Q: The target is nitrogen regulatory protein PII from Saprospira: MNIVKSVKIEVILESIQVERFIEMLEEAGAHGYTLFGNISGKGQNGMLDHNCRAKIFANSYLFTICSEEVAQNILPQIALFLEDCSGSCFTSEVNHLKL

The starting nanobody, numbered sequentially, is: QVQLVESGGGLVQAGGSLRLSCAVSGRTDSTKAMGWFRQAPGKEREFVATIGWRYGTTLYADSVKGRFTISRDTAKNMVFLQMNSLKIEDTALYYCAVLLRLGPGYFKRPENVDYWGQGTQVTVSS

The predicted pose of the binder on its target:
Amino acid sequence: MNIVKSVKIEVILESIQVERFIEMLEEAGAHGYTLFGNISGKGQNGMLDHNCRAKIFANSYLFTICSEEVAQNILPQIALFLEDCSGSCFTSEVNHLKL
Amino acid sequence: QVQLVESGGGLVQAGGSLRLSCAVSGRTDSTKAMGWFRQAPGKEREFVATIGWRYGTTLYADSVKGRFTISRDTAKNMVFLQMNSLKIEDTALYYCAVLLRLGPGYFKRPENVDYWGQGTQVTVSS
């Protein structure tokens, strides 16, 4: 049984930023991601205004699992990305069952 | 308009240290990050370090990590690069850079820089 220590990186950000964020992740060496898109609808918050021109903005959640080496390269870039926009980033140590 | 003035370059022996400064004047309220790039003769301009303006998040090129430290003074609109353990291959013209927005790959790409300084020469001798 081959268990490899890995890093799970989770990000919550505005859905409009997701495409640009994914491009950054892939350039930084991430091999994949899982995206949970947010869908516009009743109860969405943040960027709605109170006049008739209200625009619904949603957040998205995504995660990626990578080696510690790749995570060390990606995390500073995520932090710098979030300098310009709203968002959160979480990391956890996980055990990846490699077959 | 935005003007960038670098200073602190010069001649130094290998193993030595220099501190570069960059002062930003003009309208800077949109600044998202500042950084340093360098260009050696016959080579393309390459990324050295970036610092985020709001939270001070830093990013370094692998070739300088552990030897160089970027810092900022947001009240004076200045950015600094402390260069320690200098090597001959660090010889280059060093440019201060301002980024006004996040674009794809903006952290390391010269084409995403919105304003450049004139550059300050760093020469490392043996």

A: All structures and binding outcomes here are computational estimates, and none has been measured.

Q: The first step makes T31I in CDR1 and Y55K in CDR2. T31 has no steady contact, while Y55 lies against the target's E83 and hydrogen-bonds to it through its backbone. What happens?

A: The calculation favors the pair, which becomes the running best. K55 keeps those contacts and I31 makes none. Lysine may suit the acidic neighborhood, though the contacts show no clear gain.

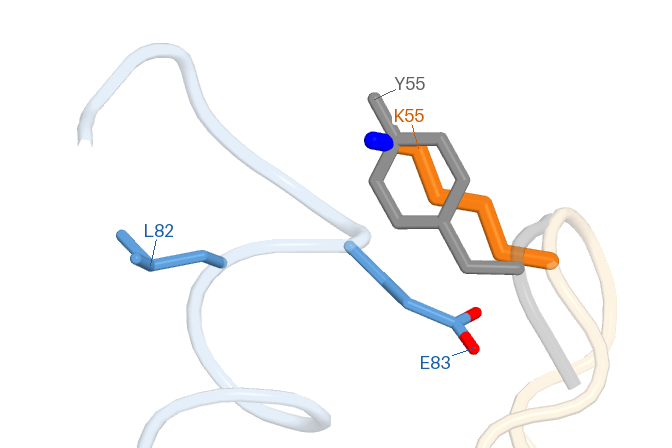
Y55K beside the target's L82 and E83, with the old side chain gray, the new one orange and target residues blue. Here and below, any dashes link polar atoms that lie close in one sampled model; the text goes by what most predictions agree on, which may be fewer bonds.

Q: What about R54I with K108V? R54 in CDR2 hydrogen-bonds to the target's E83, and K108 in CDR3 grazes its N73 and Q77.

A: They are expected to hurt and are dropped. I54 keeps the backbone bond and rests on the target's D84, but cannot make arginine's side-chain bond. V108 has no steady contact. Either could be responsible.

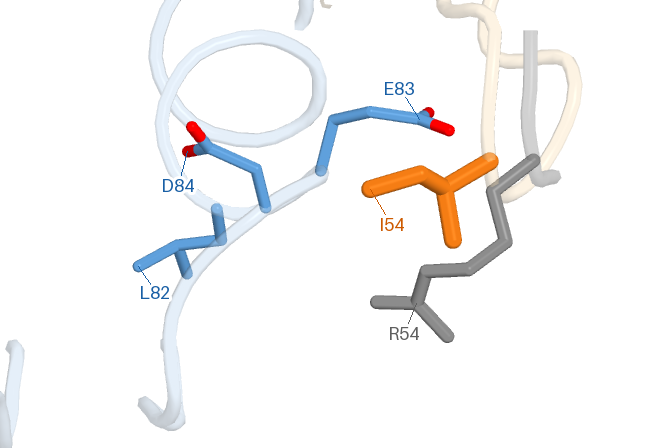
R54I near the target's L82, E83 and D84.

Q: Next come L102G and G105K in CDR3. L102 sits against the target's D84, and G105 brushes its M24 and Q77.

A: The modelled interaction gets far weaker, and no reliable pose emerges. Glycine may loosen the loop, or lysine may not fit. The running best stands.

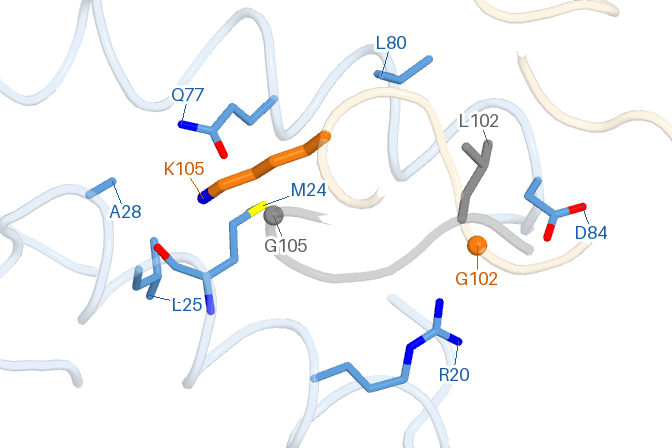
L102G and G105K laid onto the earlier pose, near the target's M24, Q77 and D84.

Q: And K32L, G52L and F107D? K32 in CDR1 forms a salt bridge with the target's D84, G52 in CDR2 skims its L80 and E83, and F107 in CDR3 leans on its Q77 and L80.

A: This set is strongly disfavored and discarded, with no dependable pose. Losing a charge pair, crowding a glycine site and putting an acid against leucine are all plausible causes.

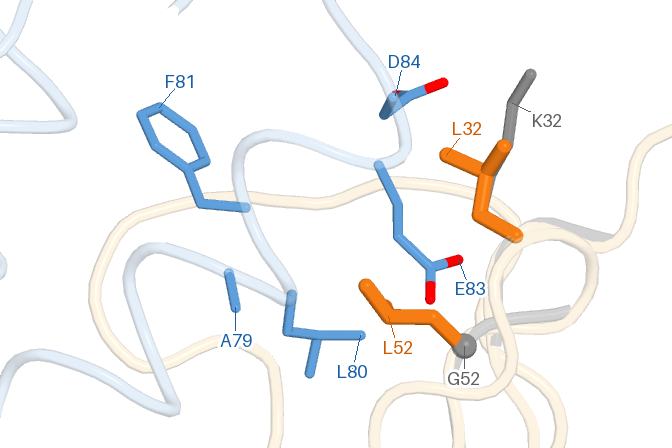
K32L and G52L laid onto the earlier pose, near the target's L80, E83 and D84.

Q: Now R54I comes with Y106A and V113Y. R54 bonds to the target's E83, while the two CDR3 residues have no steady contacts.

A: These are predicted to boost binding and join the running best. I54 again meets the target's D84, A106 reaches its E27, and Y113 stays uninvolved. The binder's K32 gains contacts with the target's F81, and its W53 backbone bonds to E83. The loops may seat better, but no single mutation can take credit.

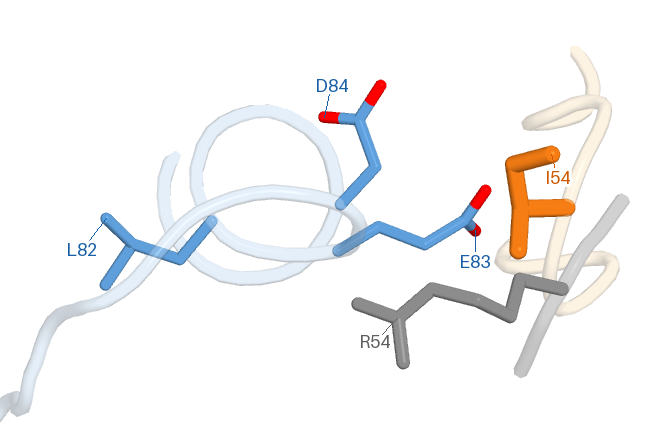
R54I beside the target's L82, E83 and D84.

Q: How do K55G and T57N fare? Both CDR2 residues hydrogen-bond to and press against the target's E83, and T57 also touches its A79 and L80.

A: The calculation heavily disfavors them and cannot place the binder confidently, so neither stays. Changing both side chains probably disrupts the hydrogen bonding around E83.

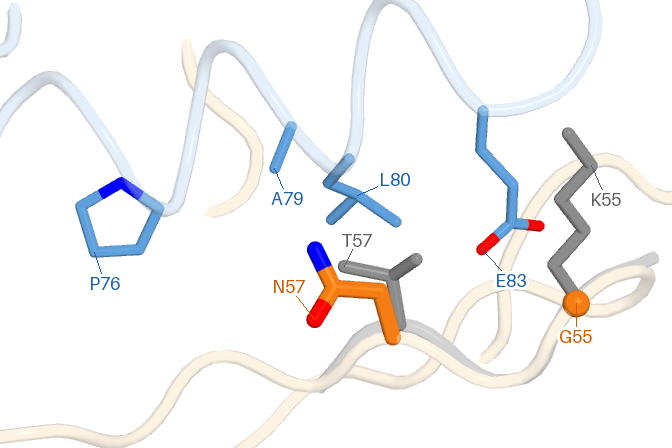
T57N and K55G laid onto the earlier pose, near the target's A79, L80 and E83.

Q: The next step is A106N with K108S. A106 rests on the target's E27, and K108 hydrogen-bonds to its N73.

A: The modelled interaction weakens, leaving the running best in place. Both new residues bond to the target's Q77, but the binder's L59 loses the target's L80, and F107 loses its M24. The polar gains may not repay the lost hydrophobic packing.

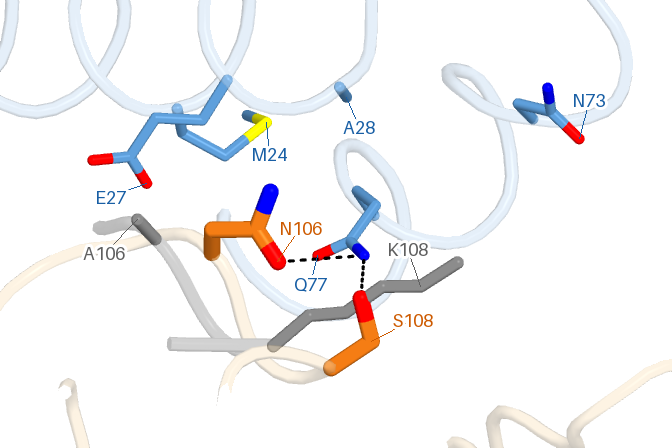
A106N and K108S among the target's M24, E27, N73 and Q77.

Q: What of K55N and G103W? K55 holds the target's E83, and G103 in CDR3 lightly touches its R20.

A: Binding is predicted to diminish sharply, with no trustworthy pose, and both are rejected. Asparagine lacks lysine's reach and charge, and tryptophan may be too bulky, but their effects cannot be separated.

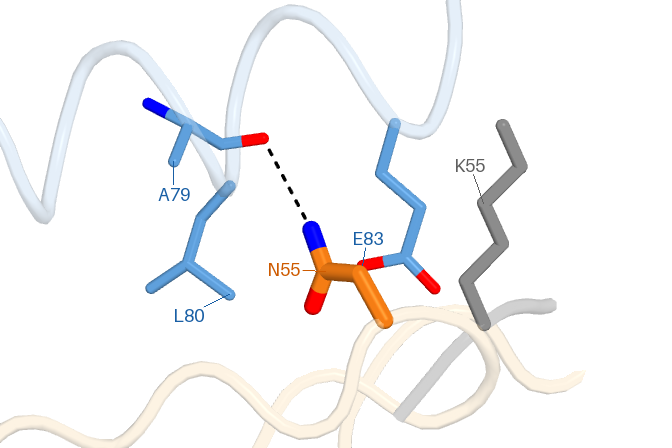
K55N near the target's A79, L80 and E83.

Q: And G103F with P104R? These CDR3 neighbors only graze the target's R20 and E23, respectively.

A: They are expected to help and are carried forward. F103 lies against the target's F81, while R104 forms salt bridges with its E19 and E23 and runs alongside its R20. A long, positive side chain seems well matched to these helix glutamates.

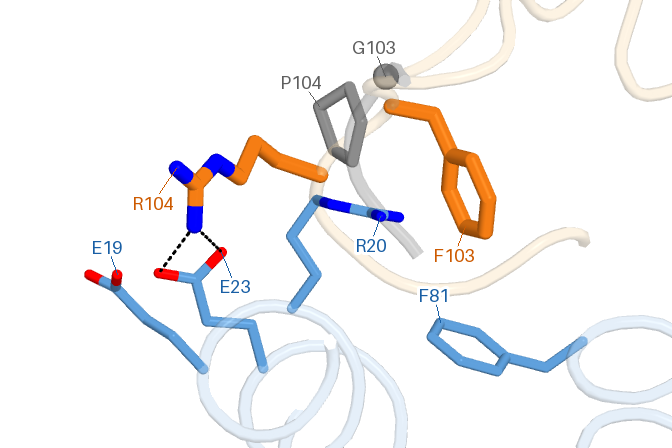
P104R and G103F with the target's E19, R20, E23 and F81.

Q: Suppose F103G and R104P undo that, together with K108V. F103 touches the target's F81, R104 pairs with its E19 and E23, and K108 bonds to its N73.

A: That is disfavored and set aside. All three replacements make only glancing contact, and the binder's A106 loses its backbone bond to the target's E27. The missing salt bridges are a likely cost.

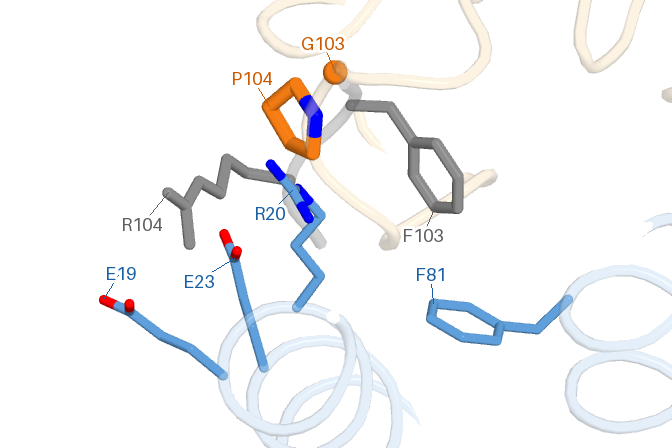
R104P and F103G near the target's E19, R20, E23 and F81.

Q: What about T50F and R104D? T50 in CDR2 touches the target's L80, and R104 bridges to its E19 and E23.

A: The modelled interaction becomes much weaker, so both are dropped. The pose shifts: F50 still meets the target's L80, but D104 lands on its M24, close to the like-charged E27, and the binder's K32 loses the target's L80 and F81. Repulsion probably contributes, as may phenylalanine's bulk.

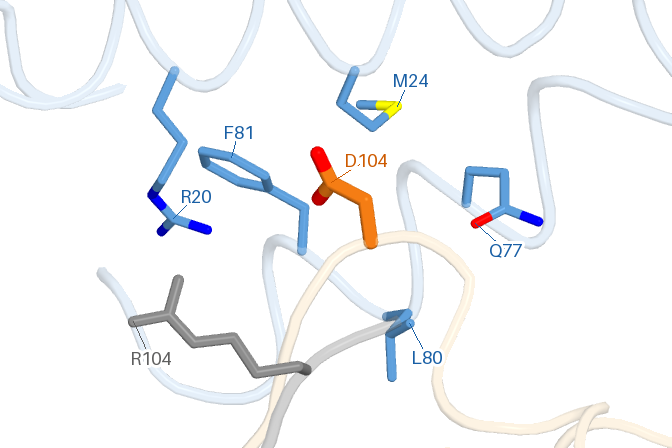
R104D with the old binder laid onto the new pose, near the target's R20, M24 and F81.

Q: And just F103G with K108V, at the residues contacting the target's F81 and N73?

A: Predicted binding is about unchanged, and the running best stays. G103 skims the target's R20, and V108 its Q77. This differs from the earlier triple mutant only in keeping R104, so arginine is favored over proline there, presumably for its salt bridges.

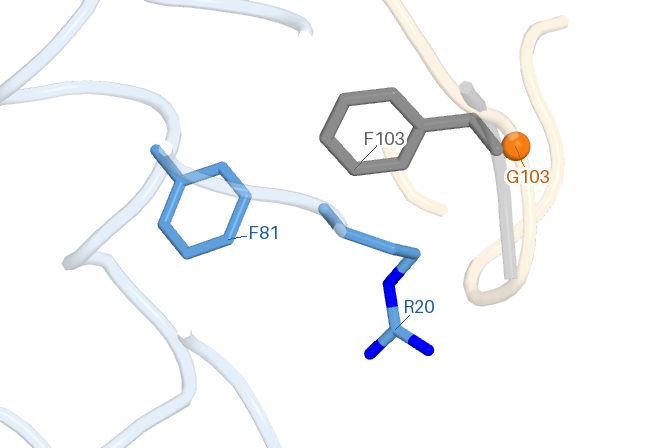
F103G near the target's R20 and F81.

Q: Now L99F accompanies K108V. L99 in CDR3 has no steady contact, and K108 bonds to the target's N73.

A: The calculation sees little difference, and neither is adopted. F99 stays off the target, while V108 settles against its Q77. The binder's A33 picks up the target's L80 as L59 loses it, and F103 loses the target's F81. These changes may roughly cancel.

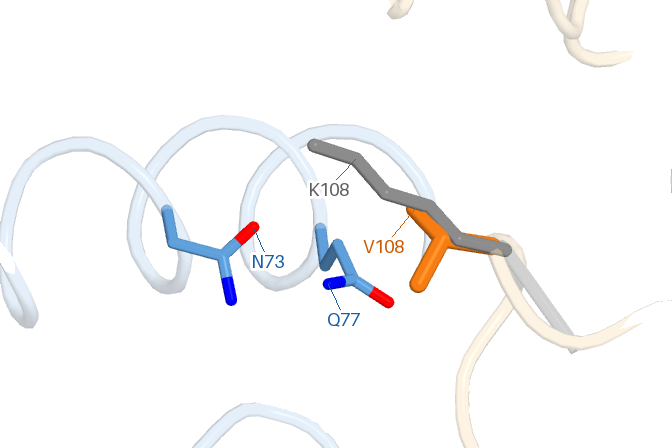
K108V beside the target's N73 and Q77.

Q: What about L99F, F103G and K108V together? L99 is again out of contact, F103 meets the target's F81, and K108 its N73.

A: The combination is favored and becomes the running best. V108 rests on the target's Q77 and A33 on its L80, while G103 only brushes its R20. F99 makes no steady contact, yet adding it turns a neutral pair into a gain, as does adding G103 to the previous step. They may reshape CDR3 together, though the contacts do not explain it.

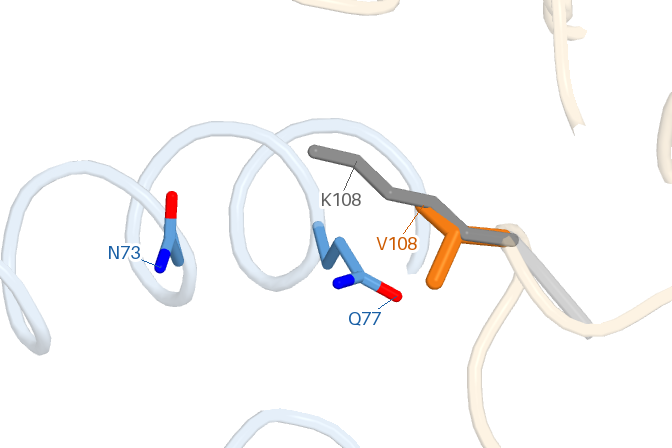
K108V with the target's N73 and Q77.

Q: Next are K32R, G52R and R104Y. K32 bonds to the target's L80 and F81 backbone and pairs with its D84, G52 skims its L80 and E83, and R104 pairs with its E19 and E23.

A: They are expected to hurt badly and are not kept, with no credible pose found. Tyrosine cannot form the salt bridges, and the arginines may be too large for their sites.

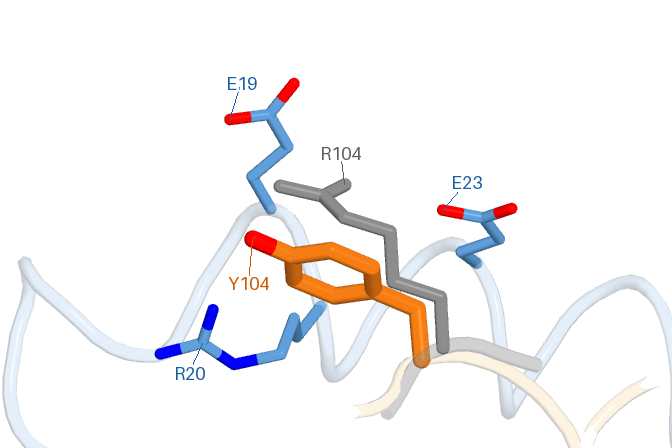
R104Y laid onto the earlier pose, near the target's E19, R20 and E23.

Q: And A33M, G52Y and I54N? A33 in CDR1 touches the target's L80, G52 grazes its L80 and E83, and I54 bonds to its E83 and rests on its D84.

A: Predicted binding diminishes greatly, so the running best stands. M33 keeps the target's L80 and Y52 presses on its E83 and D84, but N54 loses contact and the binder's K32 lets go of the target's L80 and F81. The added bulk may pry these loops away.

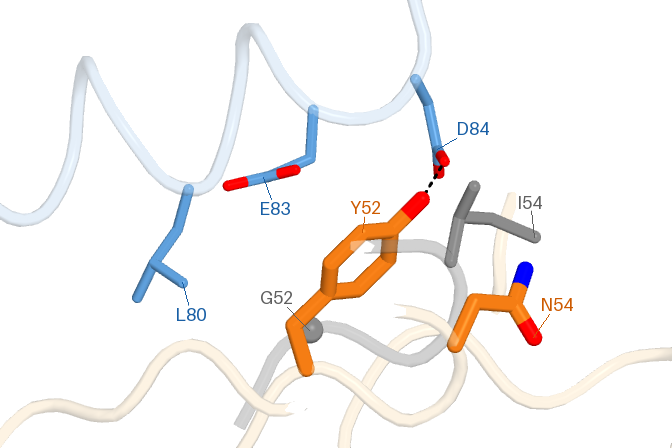
G52Y and I54N near the target's L80, E83 and D84.

Q: Which design is best overall?

A: It carries T31I, R54I, Y55K, L99F, P104R, Y106A, K108V and V113Y, and is strongly favored over the start, with a confidently predicted interface: QVQLVESGGGLVQAGGSLRLSCAVSGRTDSIKAMGWFRQAPGKEREFVATIGWIKGTTLYADSVKGRFTISRDTAKNMVFLQMNSLKIEDTALYYCAVFLRLGRGAFVRPENYDYWGQGTQVTVSS

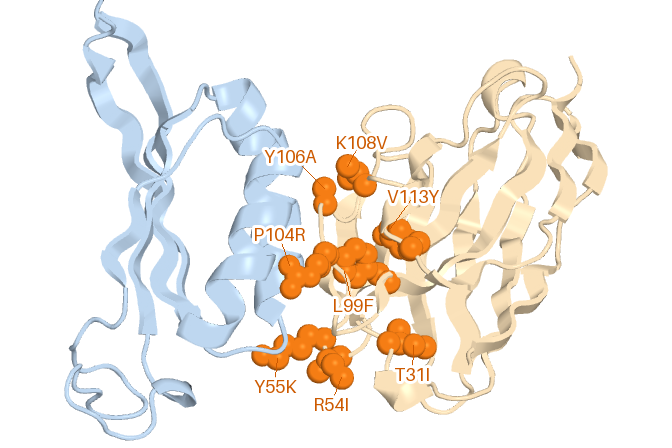
The final complex, with the target pale blue, the binder pale orange and side chains that differ from the start as orange spheres.

Q: What does this target want from a binder?

A: The predictions favor positive side chains facing its acidic patches: R104 at the target's E19 and E23, and K32 at its D84. Its E83 is held by the binder's backbone at W53, I54, K55 and T57, with help from the K55 and T57 side chains. The target's helical surface of M24, Q77, L80 and F81 suits hydrophobic packing, centered on the binder's F107 and flanked by A33, L59 and V108. A small A106 fits beside the target's E27.

The calculation disfavors proline at binder position 104 and, in combination with other mutations, acids at 104 or 107, bulk at G52, short side chains at 55, and polar swaps at 106 and 108 that cost hydrophobic packing.